# Fitting a nanobody to a dockerin surface

How does a binder cover a greasy patch without stranding the charges around it? Our target, a dockerin type I domain-containing protein from Ruegeria, offers helices on which leucines lie beside arginines and other polar residues. Burying hydrocarbon is favorable, but a polar group that loses its water needs a new partner.

The target sequence: MPDGIFSGELEIVKSYDIDSYKVSSLDALQILRIAVGLDPTFGPATPENLIAADLNQDGIVSSMDALIVLRNAVGLPTEYPARWVFLDAETDLSAISETNVRYVSGTQVTVTDGEFATEMTSILLGNIEVI

The starting binder, a nanobody (VHH): QVQLQESGGGLVQAGGSLRLSCTTSGLNLGESVLSWFRQAPGEEREFVGAIIWLGGLTDYADSVKGRFTISRDNAKNTFYLQMNSLKTEDTAVYYCAADGYDPDDPGKKVTYWGQGTQVTVSS

In silico complex, binder last:
Amino acid sequence: MPDGIFSGELEIVKSYDIDSYKVSSLDALQILRIAVGLDPTFGPATPENLIAADLNQDGIVSSMDALIVLRNAVGLPTEYPARWVFLDAETDLSAISETNVRYVSGTQVTVTDGEFATEMTSILLGNIEVI
Amino acid sequence: QVQLQESGGGLVQAGGSLRLSCTTSGLNLGESVLSWFRQAPGEEREFVGAIIWLGGLTDYADSVKGRFTISRDNAKNTFYLQMNSLKTEDTAVYYCAADGYDPDDPGKKVTYWGQGTQVTVSS
């Protein structure tokens, strides 16, 4: 499998506080600010923030994403639950904008002597403000 | 100091209407999400509806959608819950809540709660 594409679910170990992984109604506020052309309250959105803001993965951060996050935060049904996506850590995100949220999930790994190592960026869709 | 104060609760006949108000102070509403919750005796608190103050975007629990409407008055720092076509199962203590930021510690997320107002729907 030296040229295989790594795909799968990864357990997140980068934060010790599991409750910080939950989306909140304030995340919906931040997404709505982005959708109407404002910066989040904590500063300009990063490419990772924009990826997290596009929950229906239609490539555009819109007020619909804010509603989706609000529903997630308050426990209402939605077809777009808060969920993890994983990107190759070296993925070029410089073209990401609020109207062009396009990226490739997953990564390719090289297996050497029955071992492999890879670095990935993990993003929780819906979680914009991590405090 | 952030305060939320509910008013407008009371006794109403089934099929009737009632409007609750929540007046806020000390809160930056442009950076807040305001909500209504309710709690019947012996039950867990239930989400009713919310408004993102910026832009006025609203959403509701399925059990009240189409009957309840949230609105706001920017000039009075007040948001409302208009309850129409009331049913006996709407009987509960209604709480307004705000998800916002601590004015004394910017960036710290805090949920503020009102004191609750009783709504009783009789058959």
């Amino acid at each position: 499998m030296p040229d295989g594409i790594f795909s799968g679910e990864l357990e997140i170990v980068k934060s010790y506080d599991i409750d910080s992984y939950k989306v909140s109604s304030l995340d919906a506020l931040q997404i709505l600010r982005i959708a109407v052309g404002l910066d989040p309250t904590f500063g300009p959105a990063t490419p990772e923030n924009l990826i997290a803001a596009d929950l229906n993965q239609d490539g555009i951060v819109s007020s619909m994403d804010a509603l989706i996050v609000l529903r997630n935060a308050v426990g209402l049904p939605t077809e777009y639950p808060a969920r993890w996506v994983f990107l190759d850590a070296e993925t070029d995100l410089s073209a990401i904008s609020e109207t062009n949220v396009r990226y490739v999930s997953g990564t390719q790994v090289t297996v050497t002597d029955g071992e492999f190592a890879t670095e990935m960026t993990s993003i929780l869709l819906g979680n914009i403000e991590v405090i | 100091q952030v305060q939320l104060q509910e008013s407008g609760g009371g006794l109403v006949q089934a099929g009737g209407s009632l409007r609750l108000s929540c007046t806020t102070s000390g809160l930056n509403l442009g950076e807040s999400v305001l909500s209504w919750f309710r709690q019947a005796p012996g039950e867990e608190r239930e989400f009713v509806g919310a408004i993102i103050w910026l832009g006025g975007l609203t959403d509701y629990a399925d059990s009240v959608k189409g009957r309840f409407t949230i609105s706001r008055d920017n000039a009075k720092n007040t948001f409302y819950l208009q309850m129409n076509s009331l049913k006996t199962e709407d009987t509960a203590v209604y709480y307004c809540a705000a998800d916002g930021y601590d004015p004394d510690d910017p960036g710290k997320k805090v949920t503020y709660w009102g004191q609750g107002t009783q709504v009783t729907v009789s058959s």

Every structure here is computed, and every binding outcome is inferred from those structures rather than measured. Residues are numbered sequentially along each chain, not by an antibody scheme. Each step modifies the best design so far, called the reference, and is compared with it. Substitutions carry forward only when the variant becomes the reference.

## 1. D59Y

Binder D59, in CDR2, rests against target L67 and R71 and forms a salt bridge with the arginine. In the model, does D59Y tighten or loosen the complex?

Result: It loosens the modelled complex. No reliable binding arrangement emerges, perhaps because the bulky, neutral ring fits poorly beside target R71.

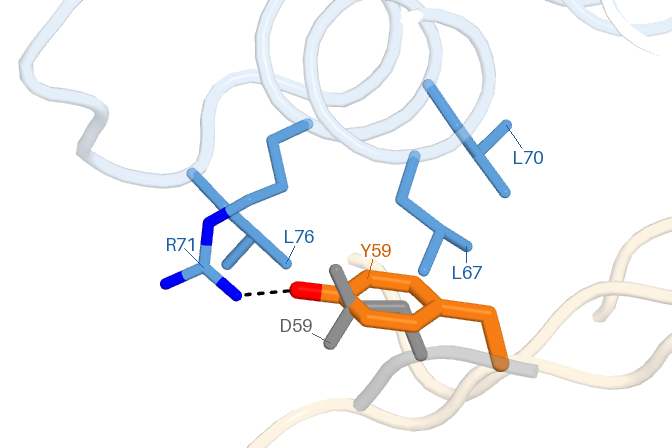
D59Y near target L67, L70, R71 and L76, with the old side chain gray, the new one orange and target residues blue. Throughout, dashed lines are the polar contacts of just the one model drawn; the text goes by what most predictions agree on, which may be fewer bonds.

## 2. D59P

Would you expect D59P, which replaces that same partner of target L67 and R71 with proline, to destabilise the complex?

Result: Yes, destabilisation is predicted, and the binder's placement becomes uncertain. Proline offers the arginine no polar side chain and may also distort the backbone.

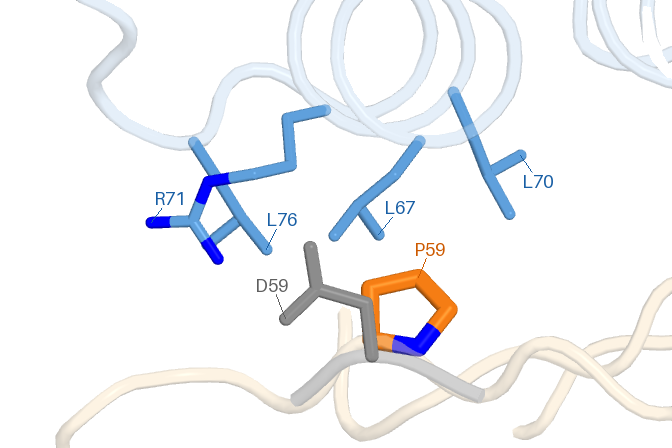
D59P beside target L67, L70, R71 and L76.

## 3. Y101R

Binder Y101, in CDR3, touches target L26 and E129 and hydrogen-bonds to Q30 and E129. Does Y101R improve binding?

Result: No, predicted binding is worse, with no dependable pose. Arginine could in principle pair with target E129, but apparently cannot replace tyrosine's ring and hydroxyl.

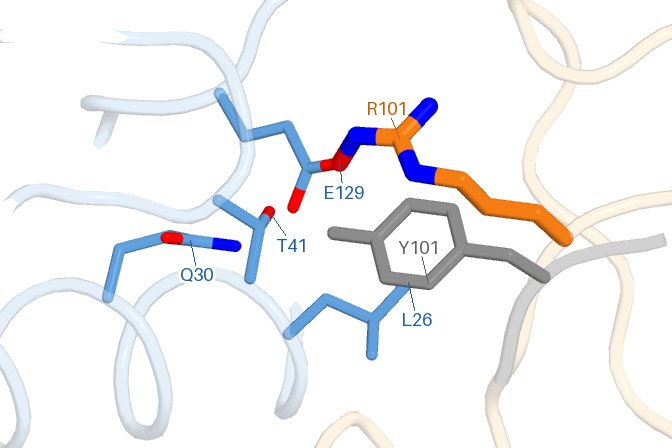
Y101R with target L26, Q30, T41 and E129.

## 4. V33L

Binder V33, in CDR1, sits against target S25. Does V33L tighten or loosen the modelled complex?

Result: It loosens the complex in the model, which cannot place the binder with confidence. Leucine reaches farther than valine, so space here may be limited.

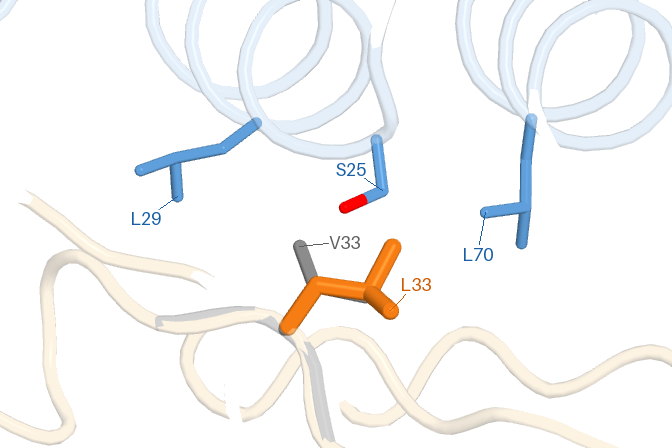
V33L, overlaid on the earlier design's pose, near target S25, L29 and L70.

## 5. L54F

Binder L54, in CDR2, leans on target R33. Would you expect L54F to destabilise the complex?

Result: No, the complex is predicted to be more stable, and this variant becomes the reference. F54 keeps target R33 and adds L32, V36 and L38. Its broad ring plausibly covers more of this hydrophobic patch.

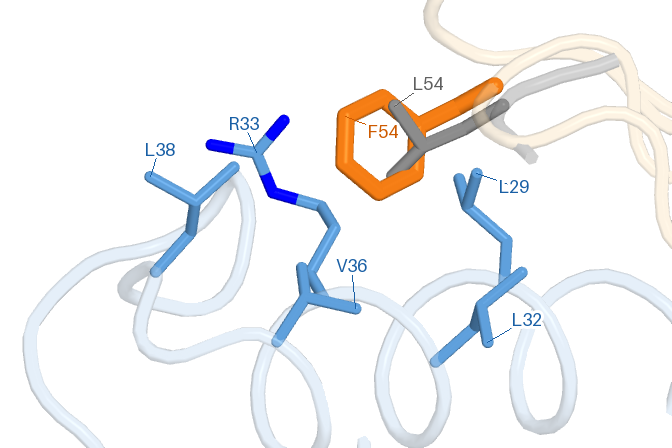
L54F among target L29, L32, R33, V36 and L38.

## 6. F54D

F54D puts a small acid in place of the ring touching target L32, R33, V36 and L38. Does the nanobody bind better?

Result: No, predicted binding stays about the same, and the reference keeps F54. D54 makes no consistent contact, but binder W53 now meets target L29, L32 and R33. Binder L57 loses target L32, binder D62 its salt bridge to R71, and binder Y101 its hydrogen bond to E129. The neighboring tryptophan may compensate by taking over the patch.

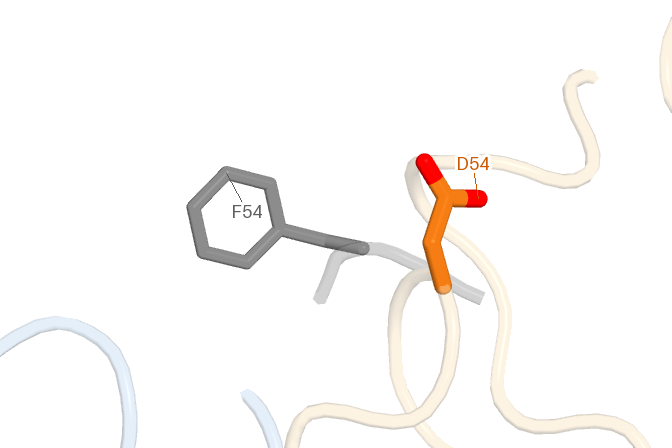
F54D, with the old binder overlaid on the new pose and no target residue near enough to draw.

## 7. G55L/D99T/Y101R

Binder G55, in CDR2, grazes target L32. In CDR3, D99 hydrogen-bonds to target S25 and touches L26, while Y101 engages target L26, Q30 and E129. Does G55L/D99T/Y101R tighten or loosen the complex?

Result: It greatly loosens the modelled complex, leaving no trustworthy pose. Y101R is unfavorable alone in step 3, but the three contributions cannot be separated here.

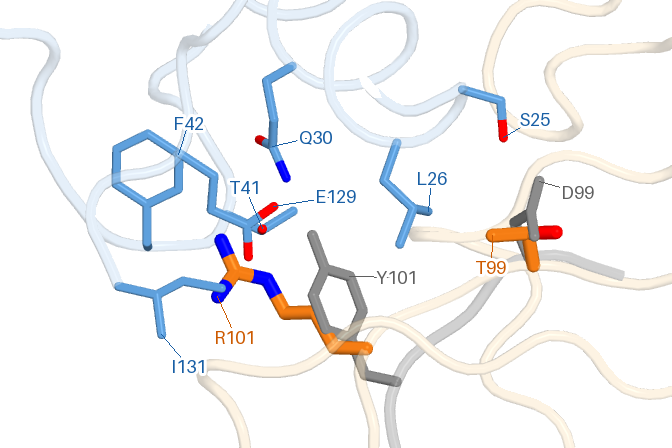
Y101R and D99T, overlaid on the earlier design's pose, near target residues including S25, L26, Q30 and E129.

## 8. F54L/G55A/G100T

Binder F54 covers the patch around target R33, while binder G55 and CDR3's G100 brush target L32 and L26, respectively. Would you expect F54L/G55A/G100T to destabilise the complex?

Result: Yes, predicted stability falls sharply. L54 reaches only target L29, A55 settles against L32, and T100 only skims L26. Binder L57 and D59 lose target L32 and L67, respectively. Reversing step 5 probably contributes, though the other substitutions may too.

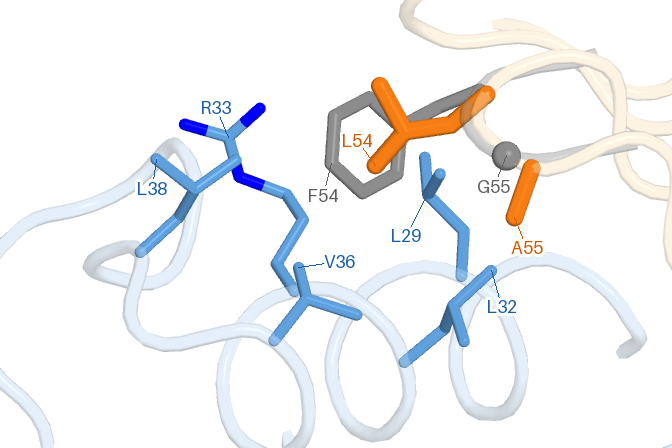
F54L and G55A with target L29, L32, R33, V36 and L38.

## 9. V33P/F54L/Y101D

V33P/F54L/Y101D alters all three CDRs, at residues touching target S25, the R33 patch and the L26 region, respectively. Does binding improve?

Result: No, predicted binding is far worse, and the pose is unresolved. Losing both aromatic rings could explain this, as could proline's backbone constraint.

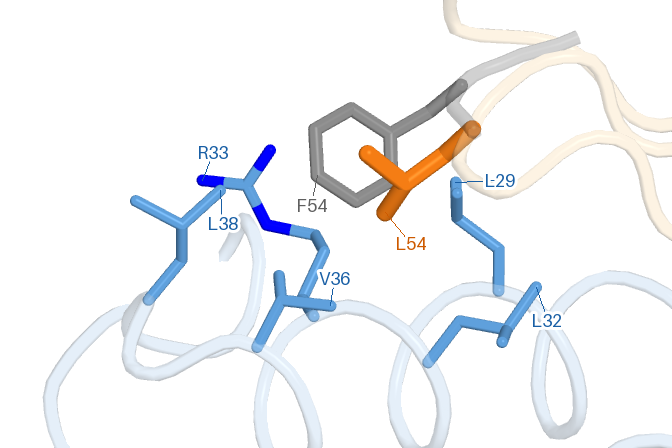
F54L near target L29, L32, R33, V36 and L38.

## 10. F54I

Binder F54 spans target L32, R33, V36 and L38. Does F54I, which keeps the position hydrophobic, tighten or loosen the complex?

Result: The modelled complex is much looser, with no convincing placement. Isoleucine branches close to the backbone and may fit poorly. Since aspartate is tolerated, greasiness alone cannot explain this position.

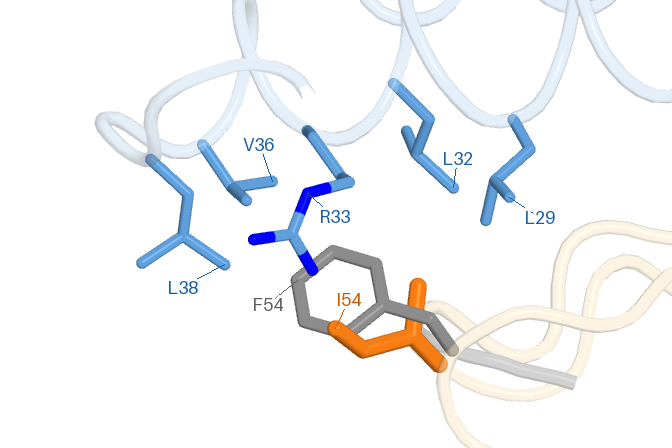
F54I beside target L29, L32, R33, V36 and L38.

## 11. I52R

Binder I52, in CDR2, nestles against target A28, L29 and L32. Would you expect I52R to destabilise the complex?

Result: Yes, the predicted loss is large, and no reliable pose remains. Pushing a long, charged side chain among nonpolar residues likely costs both fit and hydration.

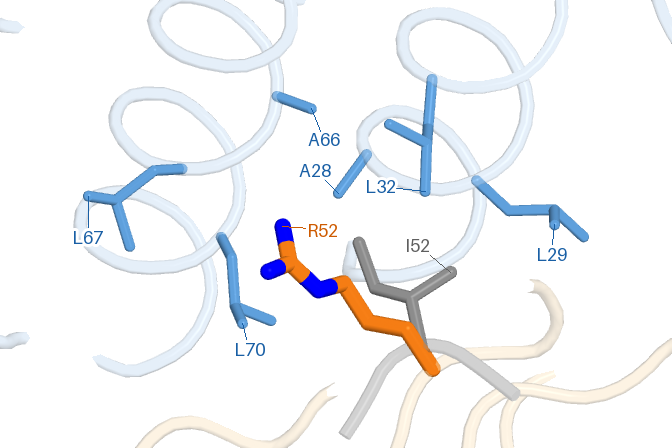
I52R among target A28, L29, L32, A66, L67 and L70.

## 12. K109H

Binder K109, in CDR3, lies along target L26, E129 and I131. Does K109H make the nanobody bind better?

Result: No, it is predicted to bind worse. H109 keeps target L26 and hydrogen-bonds to E129, but loses I131. The new bond may not repay the loss of lysine's reach and charge.

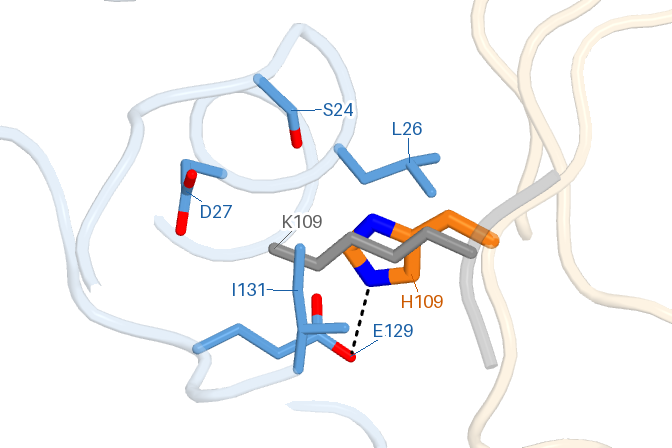
K109H with target S24, L26, D27, E129 and I131.

## 13. Y101N

Binder Y101 combines contact with target L26 and hydrogen bonds to Q30 and E129. Does Y101N tighten or loosen the complex?

Result: It loosens the modelled complex. N101 makes only glancing contact with target E129. Asparagine can hydrogen-bond, but seems too short to do so here.

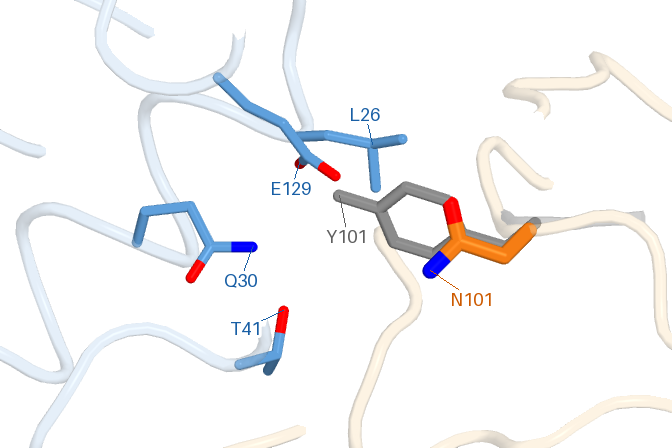
Y101N near target L26, Q30, T41 and E129.

## 14. Y101G

Y101G removes altogether the side chain that meets target L26, Q30 and E129. Would you expect it to destabilise the complex?

Result: Yes, computed stability drops. G101 has no lasting target contact, again suggesting that tyrosine's ring and hydroxyl do useful work.

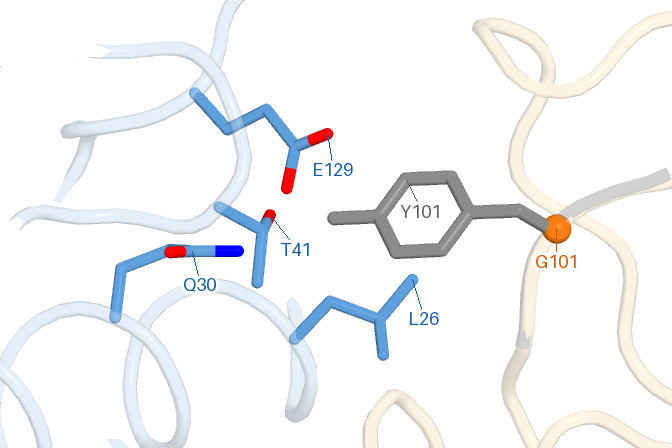
Y101G beside target L26, Q30, T41 and E129.

## 15. G55A/L57N/D59N

In CDR2, G55 grazes target L32, L57 touches target L32 and L67, and D59 meets target L67 and pairs with R71. Does G55A/L57N/D59N improve binding?

Result: Yes, predicted binding goes up, and all three substitutions enter the reference. A55 and N57 rest against target L32, while N59 touches target L67, L70 and R71 and hydrogen-bonds to the arginine.

Elsewhere, binder V33 gains target L29, binder K109 forms a salt bridge with target D27, and binder K65 no longer sits near the like charge of target R71. Binder Y101 loses target E129. The interface appears to settle differently, and no single substitution can take the credit.

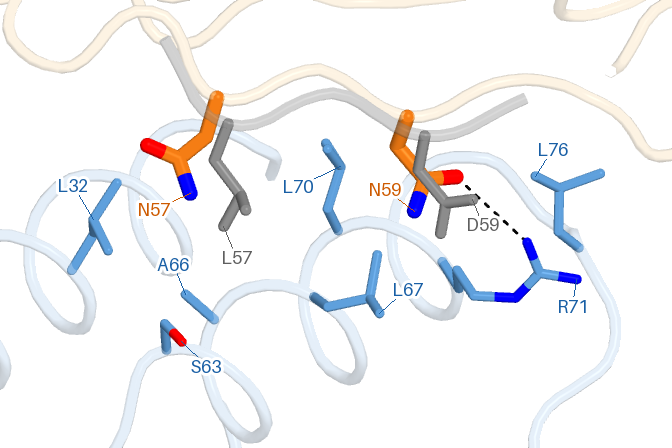
D59N and L57N near target residues including L32, L67, L70 and R71.

## 16. G100A

Binder G100 only brushes target L26. Does G100A, adding a methyl group, tighten or loosen the complex?

Result: It tightens the modelled complex and joins the reference. A100 still only brushes target L26, so contacts do not explain the gain. Alanine may steady CDR3 without the bulk of step 8's threonine.

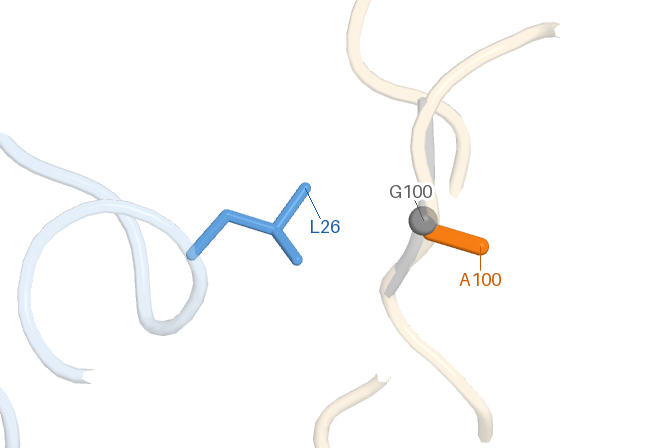
G100A beside target L26.

## 17. K109T

Binder K109 now touches target L26 and forms a salt bridge with D27. Would you expect K109T to destabilise the complex?

Result: Yes, the complex is predicted to be far less stable. T109 keeps target L26 but loses the salt bridge. As with histidine, lysine's length and positive charge are probably missed.

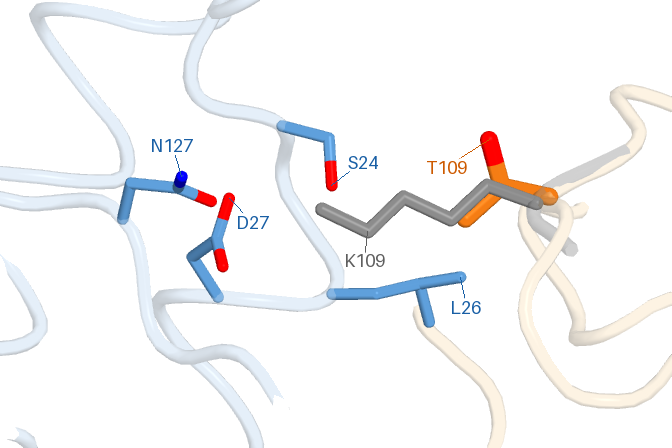
K109T with target S24, L26, D27 and N127.

## What this target wants from a binder

The best design comes from step 16 and carries L54F/G55A/L57N/D59N/G100A. It is predicted to bind far better than the start, although confidence in its interface is only moderate.

Its sequence: QVQLQESGGGLVQAGGSLRLSCTTSGLNLGESVLSWFRQAPGEEREFVGAIIWFAGNTNYADSVKGRFTISRDNAKNTFYLQMNSLKTEDTAVYYCAADAYDPDDPGKKVTYWGQGTQVTVSS

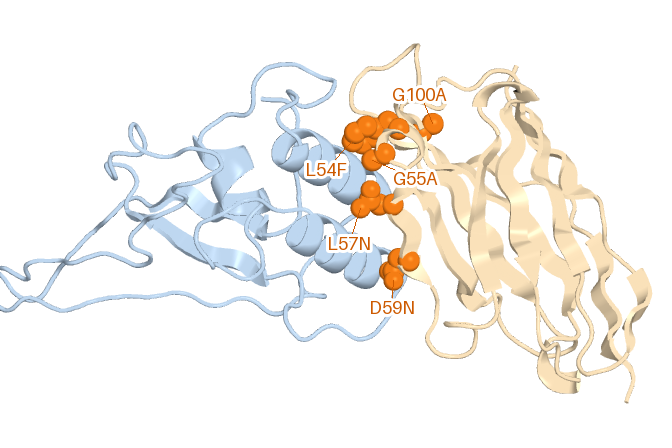
The whole final complex, with the target pale blue, the binder pale orange and side chains that differ from the start as orange spheres.

The predictions favor a closely fitted hydrophobic center: binder I52 against target A28, L29 and L32, a compact V33 against target S25 and L29, and an aromatic F54 across target L29, L32, R33 and V36. Binder F47 and A50, never varied, extend this cover to target L70, V74 and L76.

Around that center, they favor polar side chains that reach their partners: binder Y101 to target Q30, and a long, positive K109 to target D27, both also lying against target L26. Binder D99 and D62 pair with target S25 and R71, though neither is tested alone. Alanine is preferred at binder position 100, and A55, N57 and N59 are favored as a group.

The predictions argue against arginine at binder position 52, leucine at 33, isoleucine at 54, tyrosine or proline at 59, and giving up either the tyrosine at 101 or the lysine at 109.